# Fitting a nanobody to a Uma2 family endonuclease

The starting design is a 124-residue nanobody that rests mainly on its third binding loop, CDR3. Its target is a Uma2 family endonuclease from Cyanobacteriota, possibly a single domain of the protein.

Target: MRAARLRRSPRYFGELVPDLVVEIKSQSDRIKPIVKKINKFIQLGAQVGILIDPDEETVTVYRPEGELIVLENEDILTIPELFPGWELPIYELWPPIFTEAETQA

Starting nanobody: DVQLVESGGGLVHPGGSLRLSCAASGRTFSIYSMGWFRQAPGKDREFVAAISRSTGSTYYADSVQGRFTISRDNDKNSVYLQMNSLKPEDTAVYYCAALIGAFLSREPRRYNYWGRGTQVTVSS

This is the structural model for those sequences.
Amino acid sequence: MRAARLRRSPRYFGELVPDLVVEIKSQSDRIKPIVKKINKFIQLGAQVGILIDPDEETVTVYRPEGELIVLENEDILTIPELFPGWELPIYELWPPIFTEAETQA
Amino acid sequence: DVQLVESGGGLVHPGGSLRLSCAASGRTFSIYSMGWFRQAPGKDREFVAAISRSTGSTYYADSVQGRFTISRDNDKNSVYLQMNSLKPEDTAVYYCAALIGAFLSREPRRYNYWGRGTQVTVSS
């Protein structure tokens, strides 16, 4: 999943701040700068921040007024503020696990 | 901090319908995402359906998709499970469960509060 941005209402002149920020942590990334970036967008007016960590198989959800929520494979991400009725099971985010038999085919 | 009471279970023939209700009392119902789980004898509790604390976000187990509908009424502090086209495999004790959060989960351990359950038996 790649990062996505949504445009804020035009009545907020000057800077454009997305409603949704999505970051995907690679193995080479340090987590603190990514979290700091997400929190900055939240402070500037983004409604939801999403950190996808493929190594831990977690999705962390940031909101301006809520506790930080860490979702795992049996959980289902929802973003009702922006996408009513949409859902994403966390386990669907990760590449399939191959066995030796499957990889040799 | 919330108490959940299920009702509406019973005996029904295959192909029939039942509507389960879960009444909540205690803390404000609107802060909970709600789920239905079921447990057949000798099996682990399995996920059936979940509904977020906001309207429009639902998720269903594959085995019930298209046959069951979860809904909620925040004014009545209630969640419902409409079960259509019932099969013998749907026979179980059905549990209502509550989770604080703007997410859904298939994992029973995510849910903090549970009802006592209501029996559903689908039999000829």

Every structure and binding outcome here is predicted, not measured. Residues are numbered sequentially along each chain, without an antibody numbering scheme.

CDR3 lies along the target from Ile69 to Thr78. The nanobody's Phe103 covers target Ile69 and Leu71, while its Leu104 and Arg106 pair backbone to backbone with target Ile76 and Glu74. Its Ser105 and Arg110 both engage target Asp75. Each round mutates the parent, meaning the best design so far.

## CDR3 and the neighboring loops

Round 1 changes tyrosine 32 to phenylalanine in CDR1, where the tyrosine has no lasting contact with the target. The prediction is affinity-neutral, and the parent stays. Phenylalanine makes no lasting contact either, so the missing hydroxyl probably has little to do in this pose.

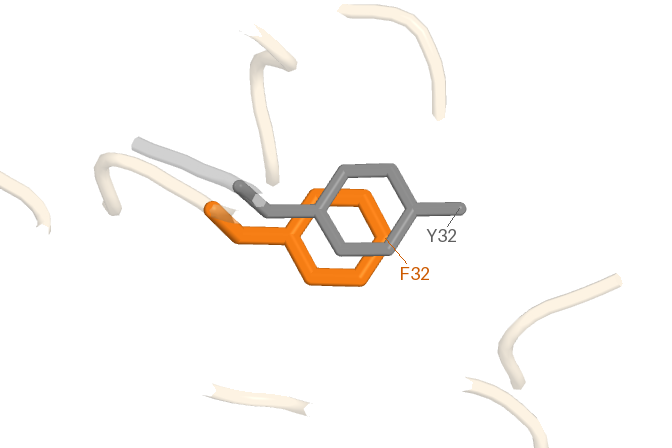
Tyrosine 32 to phenylalanine, with no target residue near enough to draw; close-ups show old side chains in gray, new ones in orange and target residues in blue. Here and below, any dashes link polar atoms that lie close in one sampled model; a bond that most other predictions lack is treated as absent in the text.

Round 2 changes arginine 106 to valine. Besides its backbone pairing, the arginine forms a salt bridge with target Glu74, hydrogen-bonds to the Asn73 backbone and lies against Tyr91. All told, the variant is predicted to bind much more weakly. It cannot be placed reliably on the target, perhaps because short, uncharged valine lacks the reach for those side-chain contacts.

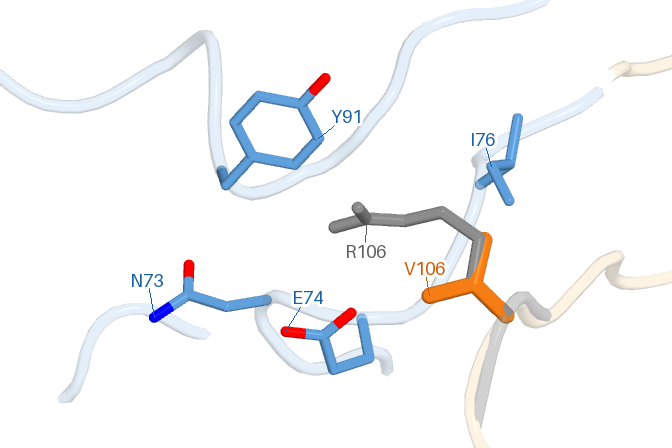
Arginine 106 to valine, overlaid on the parent's pose near target Asn73, Glu74, Ile76 and Tyr91.

Round 3 combines glycine 56 to phenylalanine, tyrosine 59 to valine and leucine 104 to phenylalanine. Gly56 is not in regular contact, Tyr59 touches target Ile76 and Pro89, and Leu104 sits against Ile76. The trio leaves the nanobody a far weaker predicted binder. No dependable pose emerges, and the blame cannot be divided among the mutations.

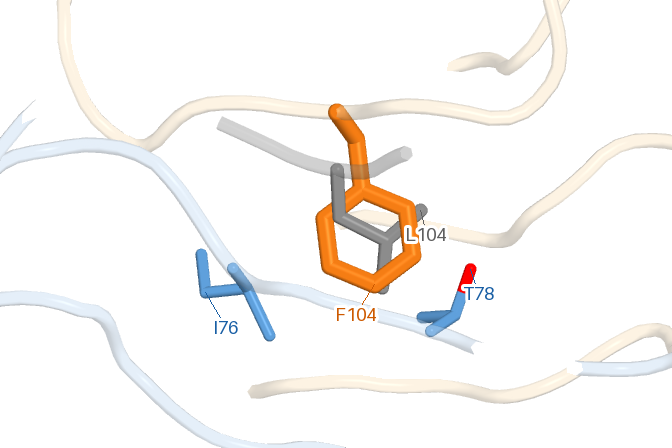
Leucine 104 to phenylalanine, overlaid on the parent's pose beside target Ile76 and Thr78.

Round 4 changes leucine 104 to serine, again at the residue paired with target Ile76. From what the model says, this likely diminishes binding sharply. The docking becomes uncertain. Serine has the same backbone groups, which suggests that leucine's nonpolar cover over Ile76 matters too.

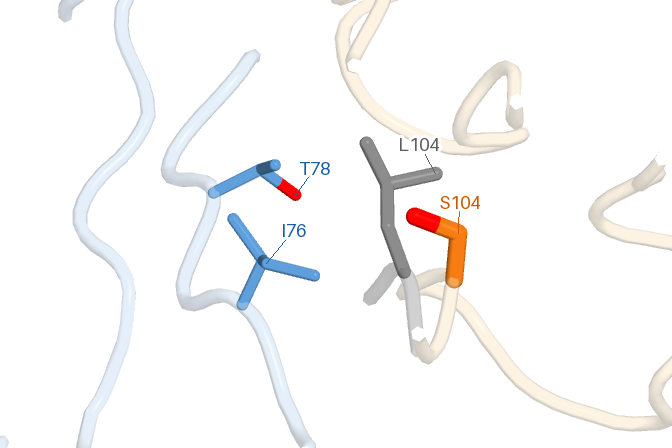
Leucine 104 to serine, overlaid on the parent's pose beside target Ile76 and Thr78.

Round 5 changes phenylalanine 103 to tryptophan, replacing the ring that rests on target Ile69, Leu71 and Asp75. The computed verdict is strongly affinity-reducing. The variant finds no convincing placement, possibly because the larger double ring fits this patch poorly.

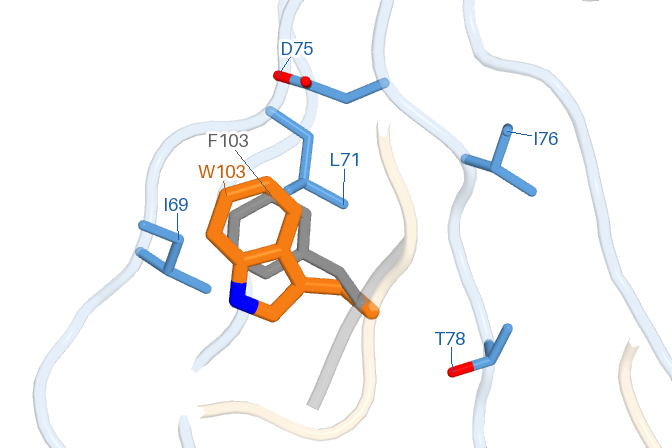
Phenylalanine 103 to tryptophan among target Ile69, Leu71, Asp75, Ile76 and Thr78.

Round 6 changes glutamate 107, which lies against target Glu74, to alanine. This variant is predicted to bind more strongly and becomes the parent. Alanine keeps the Glu74 contact, and the nanobody's Arg109 gains a salt bridge with target Glu72. Removing a negative charge beside an acidic loop plausibly relieves repulsion.

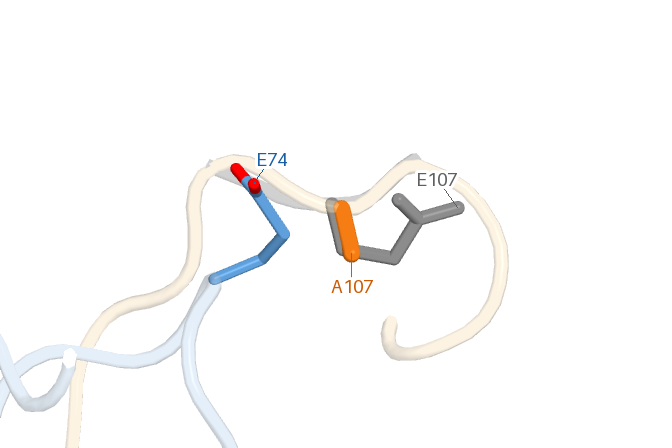
Glutamate 107 to alanine next to target Glu74.

## CDR2 and position 104

Round 7 changes serine 52 to arginine, at a CDR2 position with no persistent target contact. The mutation leaves a much weaker binder in the prediction. With no trustworthy pose, the contacts cannot explain why.

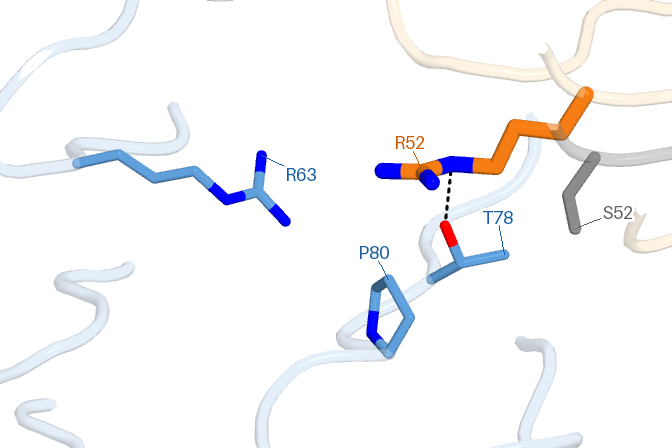
Serine 52 to arginine near target Arg63, Thr78 and Pro80.

Round 8 combines serine 52 to arginine, alanine 102 to aspartate and leucine 104 to isoleucine. Ser52 is out of contact, the Ala102 backbone hydrogen-bonds to target Thr78, and Leu104 now touches both Ile76 and Thr78. The model expects binding to fall steeply.

Arg52 reaches target Thr78 and Pro80 but comes close to Arg63, another positive charge. Asp102 loses the backbone bond, and Ile104 keeps Ile76 but not Thr78. Any of these could contribute.

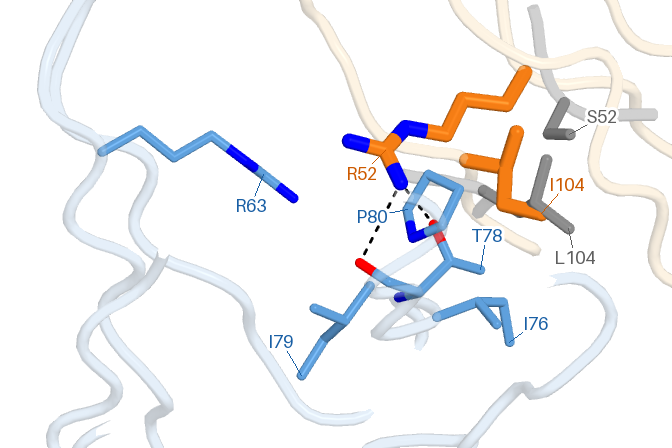
Leucine 104 to isoleucine and serine 52 to arginine, with target Arg63, Ile76, Thr78 and Pro80.

Round 9 tests leucine 104 to isoleucine alone, at the same contact with target Ile76 and Thr78. The call is a large drop in predicted affinity. Isoleucine keeps Ile76 and trades Thr78 for Glu87, to which the nanobody's Ser57 and Tyr59 now hydrogen-bond. Meanwhile Tyr59 leaves target Pro89, and Arg106 leaves Asn73 and Tyr91. Branching nearer the backbone may shift the nanobody in a way this parent tolerates badly.

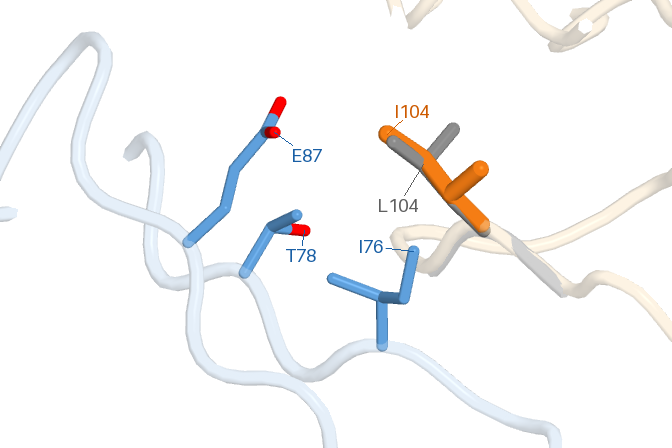
Leucine 104 to isoleucine with target Ile76, Thr78 and Glu87.

Round 10 changes threonine 58, which only grazes target Glu87, to proline. Overall, the variant is modelled as binding more strongly, and it takes over as parent. Proline is just as peripheral, and Leu104 loses its touch on target Thr78, so contacts do not explain the gain. Proline may help by stiffening CDR2.

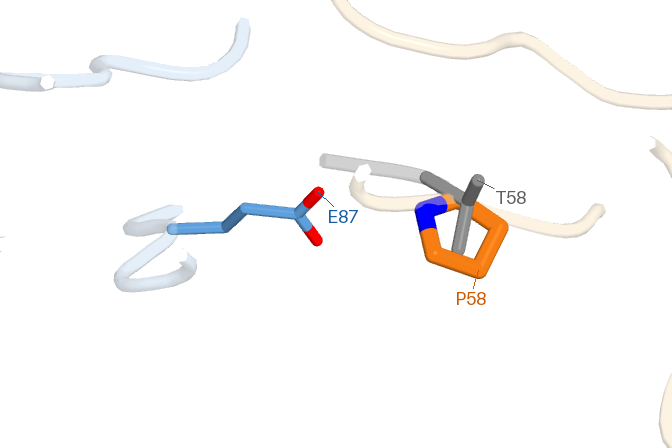
Threonine 58 to proline near target Glu87.

Round 11 combines phenylalanine 29 to serine, serine 52 to arginine and leucine 104 to isoleucine. Neither Phe29 nor Ser52 holds a target contact, while Leu104 pairs with Ile76. The set yields a stronger predicted binder, and all three mutations carry forward.

Ser29 stays off the target. Arg52 forms a salt bridge with target Glu87, hydrogen-bonds to the Trp86 backbone and leans on Thr78. Ile104 touches Ile76 and Glu87, and Tyr32 now reaches target Thr78 and Pro80. Some older contacts go, including those to target Pro89 and Asn73.

Arg52 and Ile104 each fare badly alone in an earlier parent. Here they have each other, Pro58 and Ser29, and no Asp102. Context apparently matters, and no single mutation can take the credit.

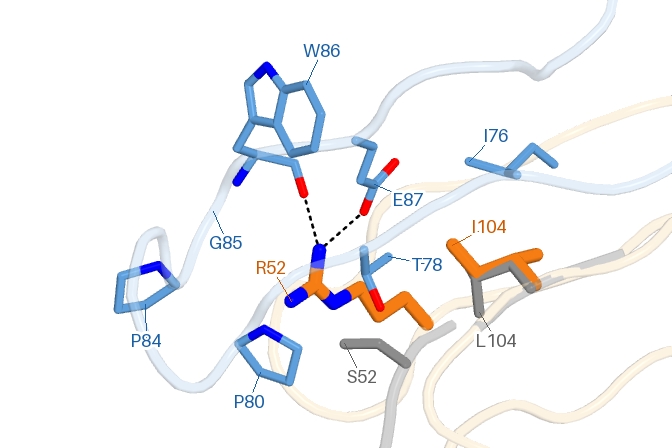
Leucine 104 to isoleucine and serine 52 to arginine, with target Ile76, Thr78, Pro80, Trp86 and Glu87.

## Around target Ile69, Thr78 and Glu87

Round 12 combines tyrosine 32 to phenylalanine, serine 57 to glycine and phenylalanine 103 to asparagine. In the parent, Tyr32 hydrogen-bonds to target Thr78, Ser57 does so to Glu87, and Phe103 covers Ile69, Leu71 and Asp75. By the model's account, binding likely suffers badly. Both hydrogen bonds vanish with the hydroxyls, and polar Asn103 only skims the patch. Each loss is a plausible cause.

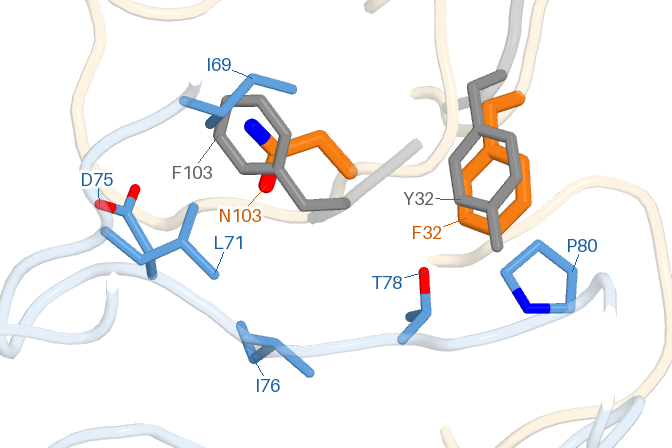
Phenylalanine 103 to asparagine and tyrosine 32 to phenylalanine, with target Ile69, Leu71, Asp75, Thr78 and Pro80.

Round 13 changes alanine 102 to aspartate. The alanine bonds through its backbone to target Thr78 and nestles against Pro80. This is predicted to be heavily affinity-reducing. Aspartate loses both contacts and merely brushes target Arg63 and Ile69, while Tyr32 lets go of Thr78 and Pro80. New polar bonds form elsewhere, but a larger, charged side chain seems to upset this corner.

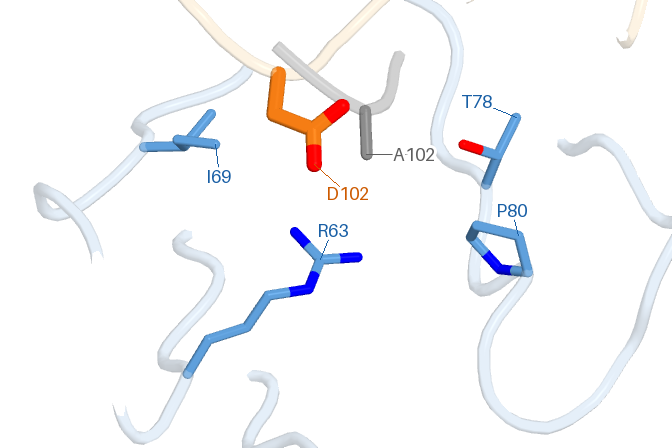
Alanine 102 to aspartate with target Arg63, Ile69, Thr78 and Pro80.

Round 14 changes phenylalanine 103 to aspartate, over target Ile69, Leu71 and Asp75. In sum, the variant is expected to bind far more weakly. No credible pose remains. A carboxylate probably suits neither the greasy residues nor the like-charged Asp75.

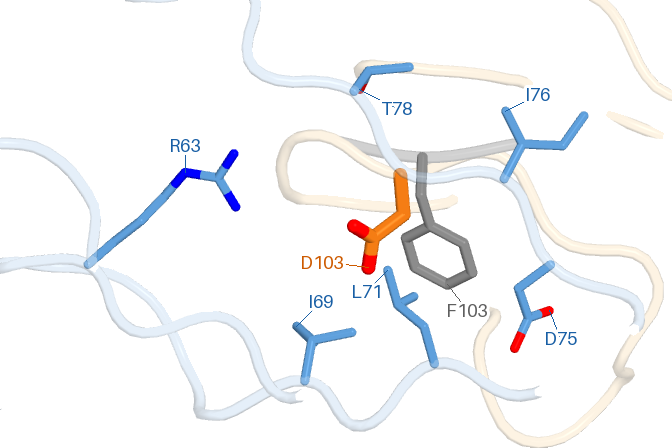
Phenylalanine 103 to aspartate with target Arg63, Ile69, Leu71 and Asp75.

Round 15 combines tyrosine 32 to phenylalanine, tyrosine 59 to serine and isoleucine 104 to glutamine. Tyr32 holds target Thr78 and Pro80. Tyr59 and Ile104 both touch Ile76 and Glu87, with Tyr59 hydrogen-bonding to the latter. The result is a much weaker computed binder.

Phe32 retains only a touch on Thr78, Ser59 falls out of contact, and Gln104 keeps only Ile76. Ser57 also loses its bond to Glu87. The thinning of contacts around Glu87 may be responsible, though no mutation is isolated.

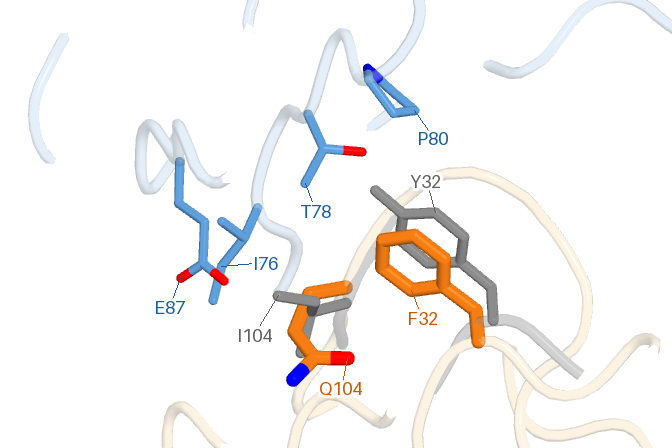
Isoleucine 104 to glutamine and tyrosine 32 to phenylalanine, with target Ile76, Thr78, Pro80 and Glu87.

Round 16 changes serine 57, which hydrogen-bonds to target Glu87, to threonine. The model suggests that this greatly diminishes binding. Threonine has a hydroxyl but loses the bond, and Arg52 and Ile104 no longer press against Glu87. The extra methyl group may crowd this cluster.

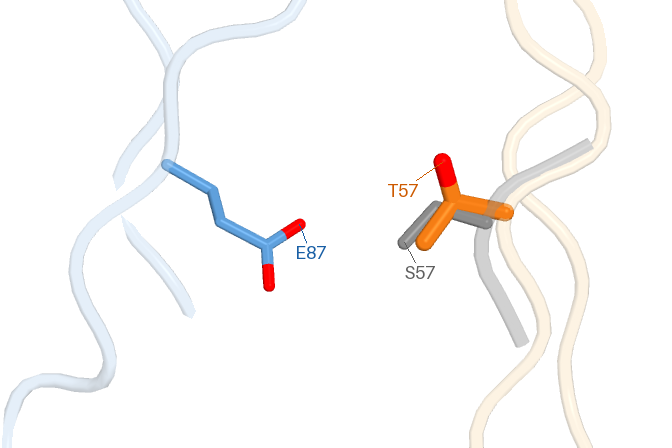
Serine 57 to threonine beside target Glu87.

## The resulting interface

The best design comes from round 11 and carries Ser29, Arg52, Pro58, Ile104 and Ala107. Its modelled interface is confident, and it is predicted to bind far better than the start.

Final nanobody: DVQLVESGGGLVHPGGSLRLSCAASGRTSSIYSMGWFRQAPGKDREFVAAIRRSTGSPYYADSVQGRFTISRDNDKNSVYLQMNSLKPEDTAVYYCAALIGAFISRAPRRYNYWGRGTQVTVSS

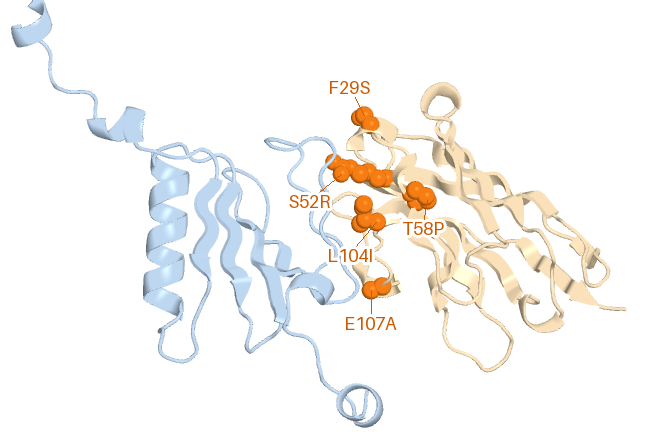
The final complex, with the target in pale blue, the nanobody in pale orange and side chains that differ from the start as orange spheres.

## What this target wants

The predictions favor a CDR3 whose backbone bonds to target Glu74, Ile76 and Thr78. It works best with small alanine at 102, phenylalanine at 103 over target Ile69 and Leu71, and an aliphatic side chain at 104 against Ile76. The choice between leucine and isoleucine there depends on the rest of the nanobody.

Along the target's acidic Glu72, Glu74 and Asp75, the favored design has arginines at 106, 109 and 110, serine at 105 and a neutral residue at 107. Target Glu87 is met by the nanobody's Ser57, Tyr59 and Arg52, although that arginine is favored only in combination. Proline suits position 58, and Tyr32 supplies a ring and hydroxyl for target Pro80 and Thr78.

The predictions argue against acidic residues at 102, 103 or 107, tryptophan at 103, serine at 104, valine at 106 and even one extra methyl group at 57.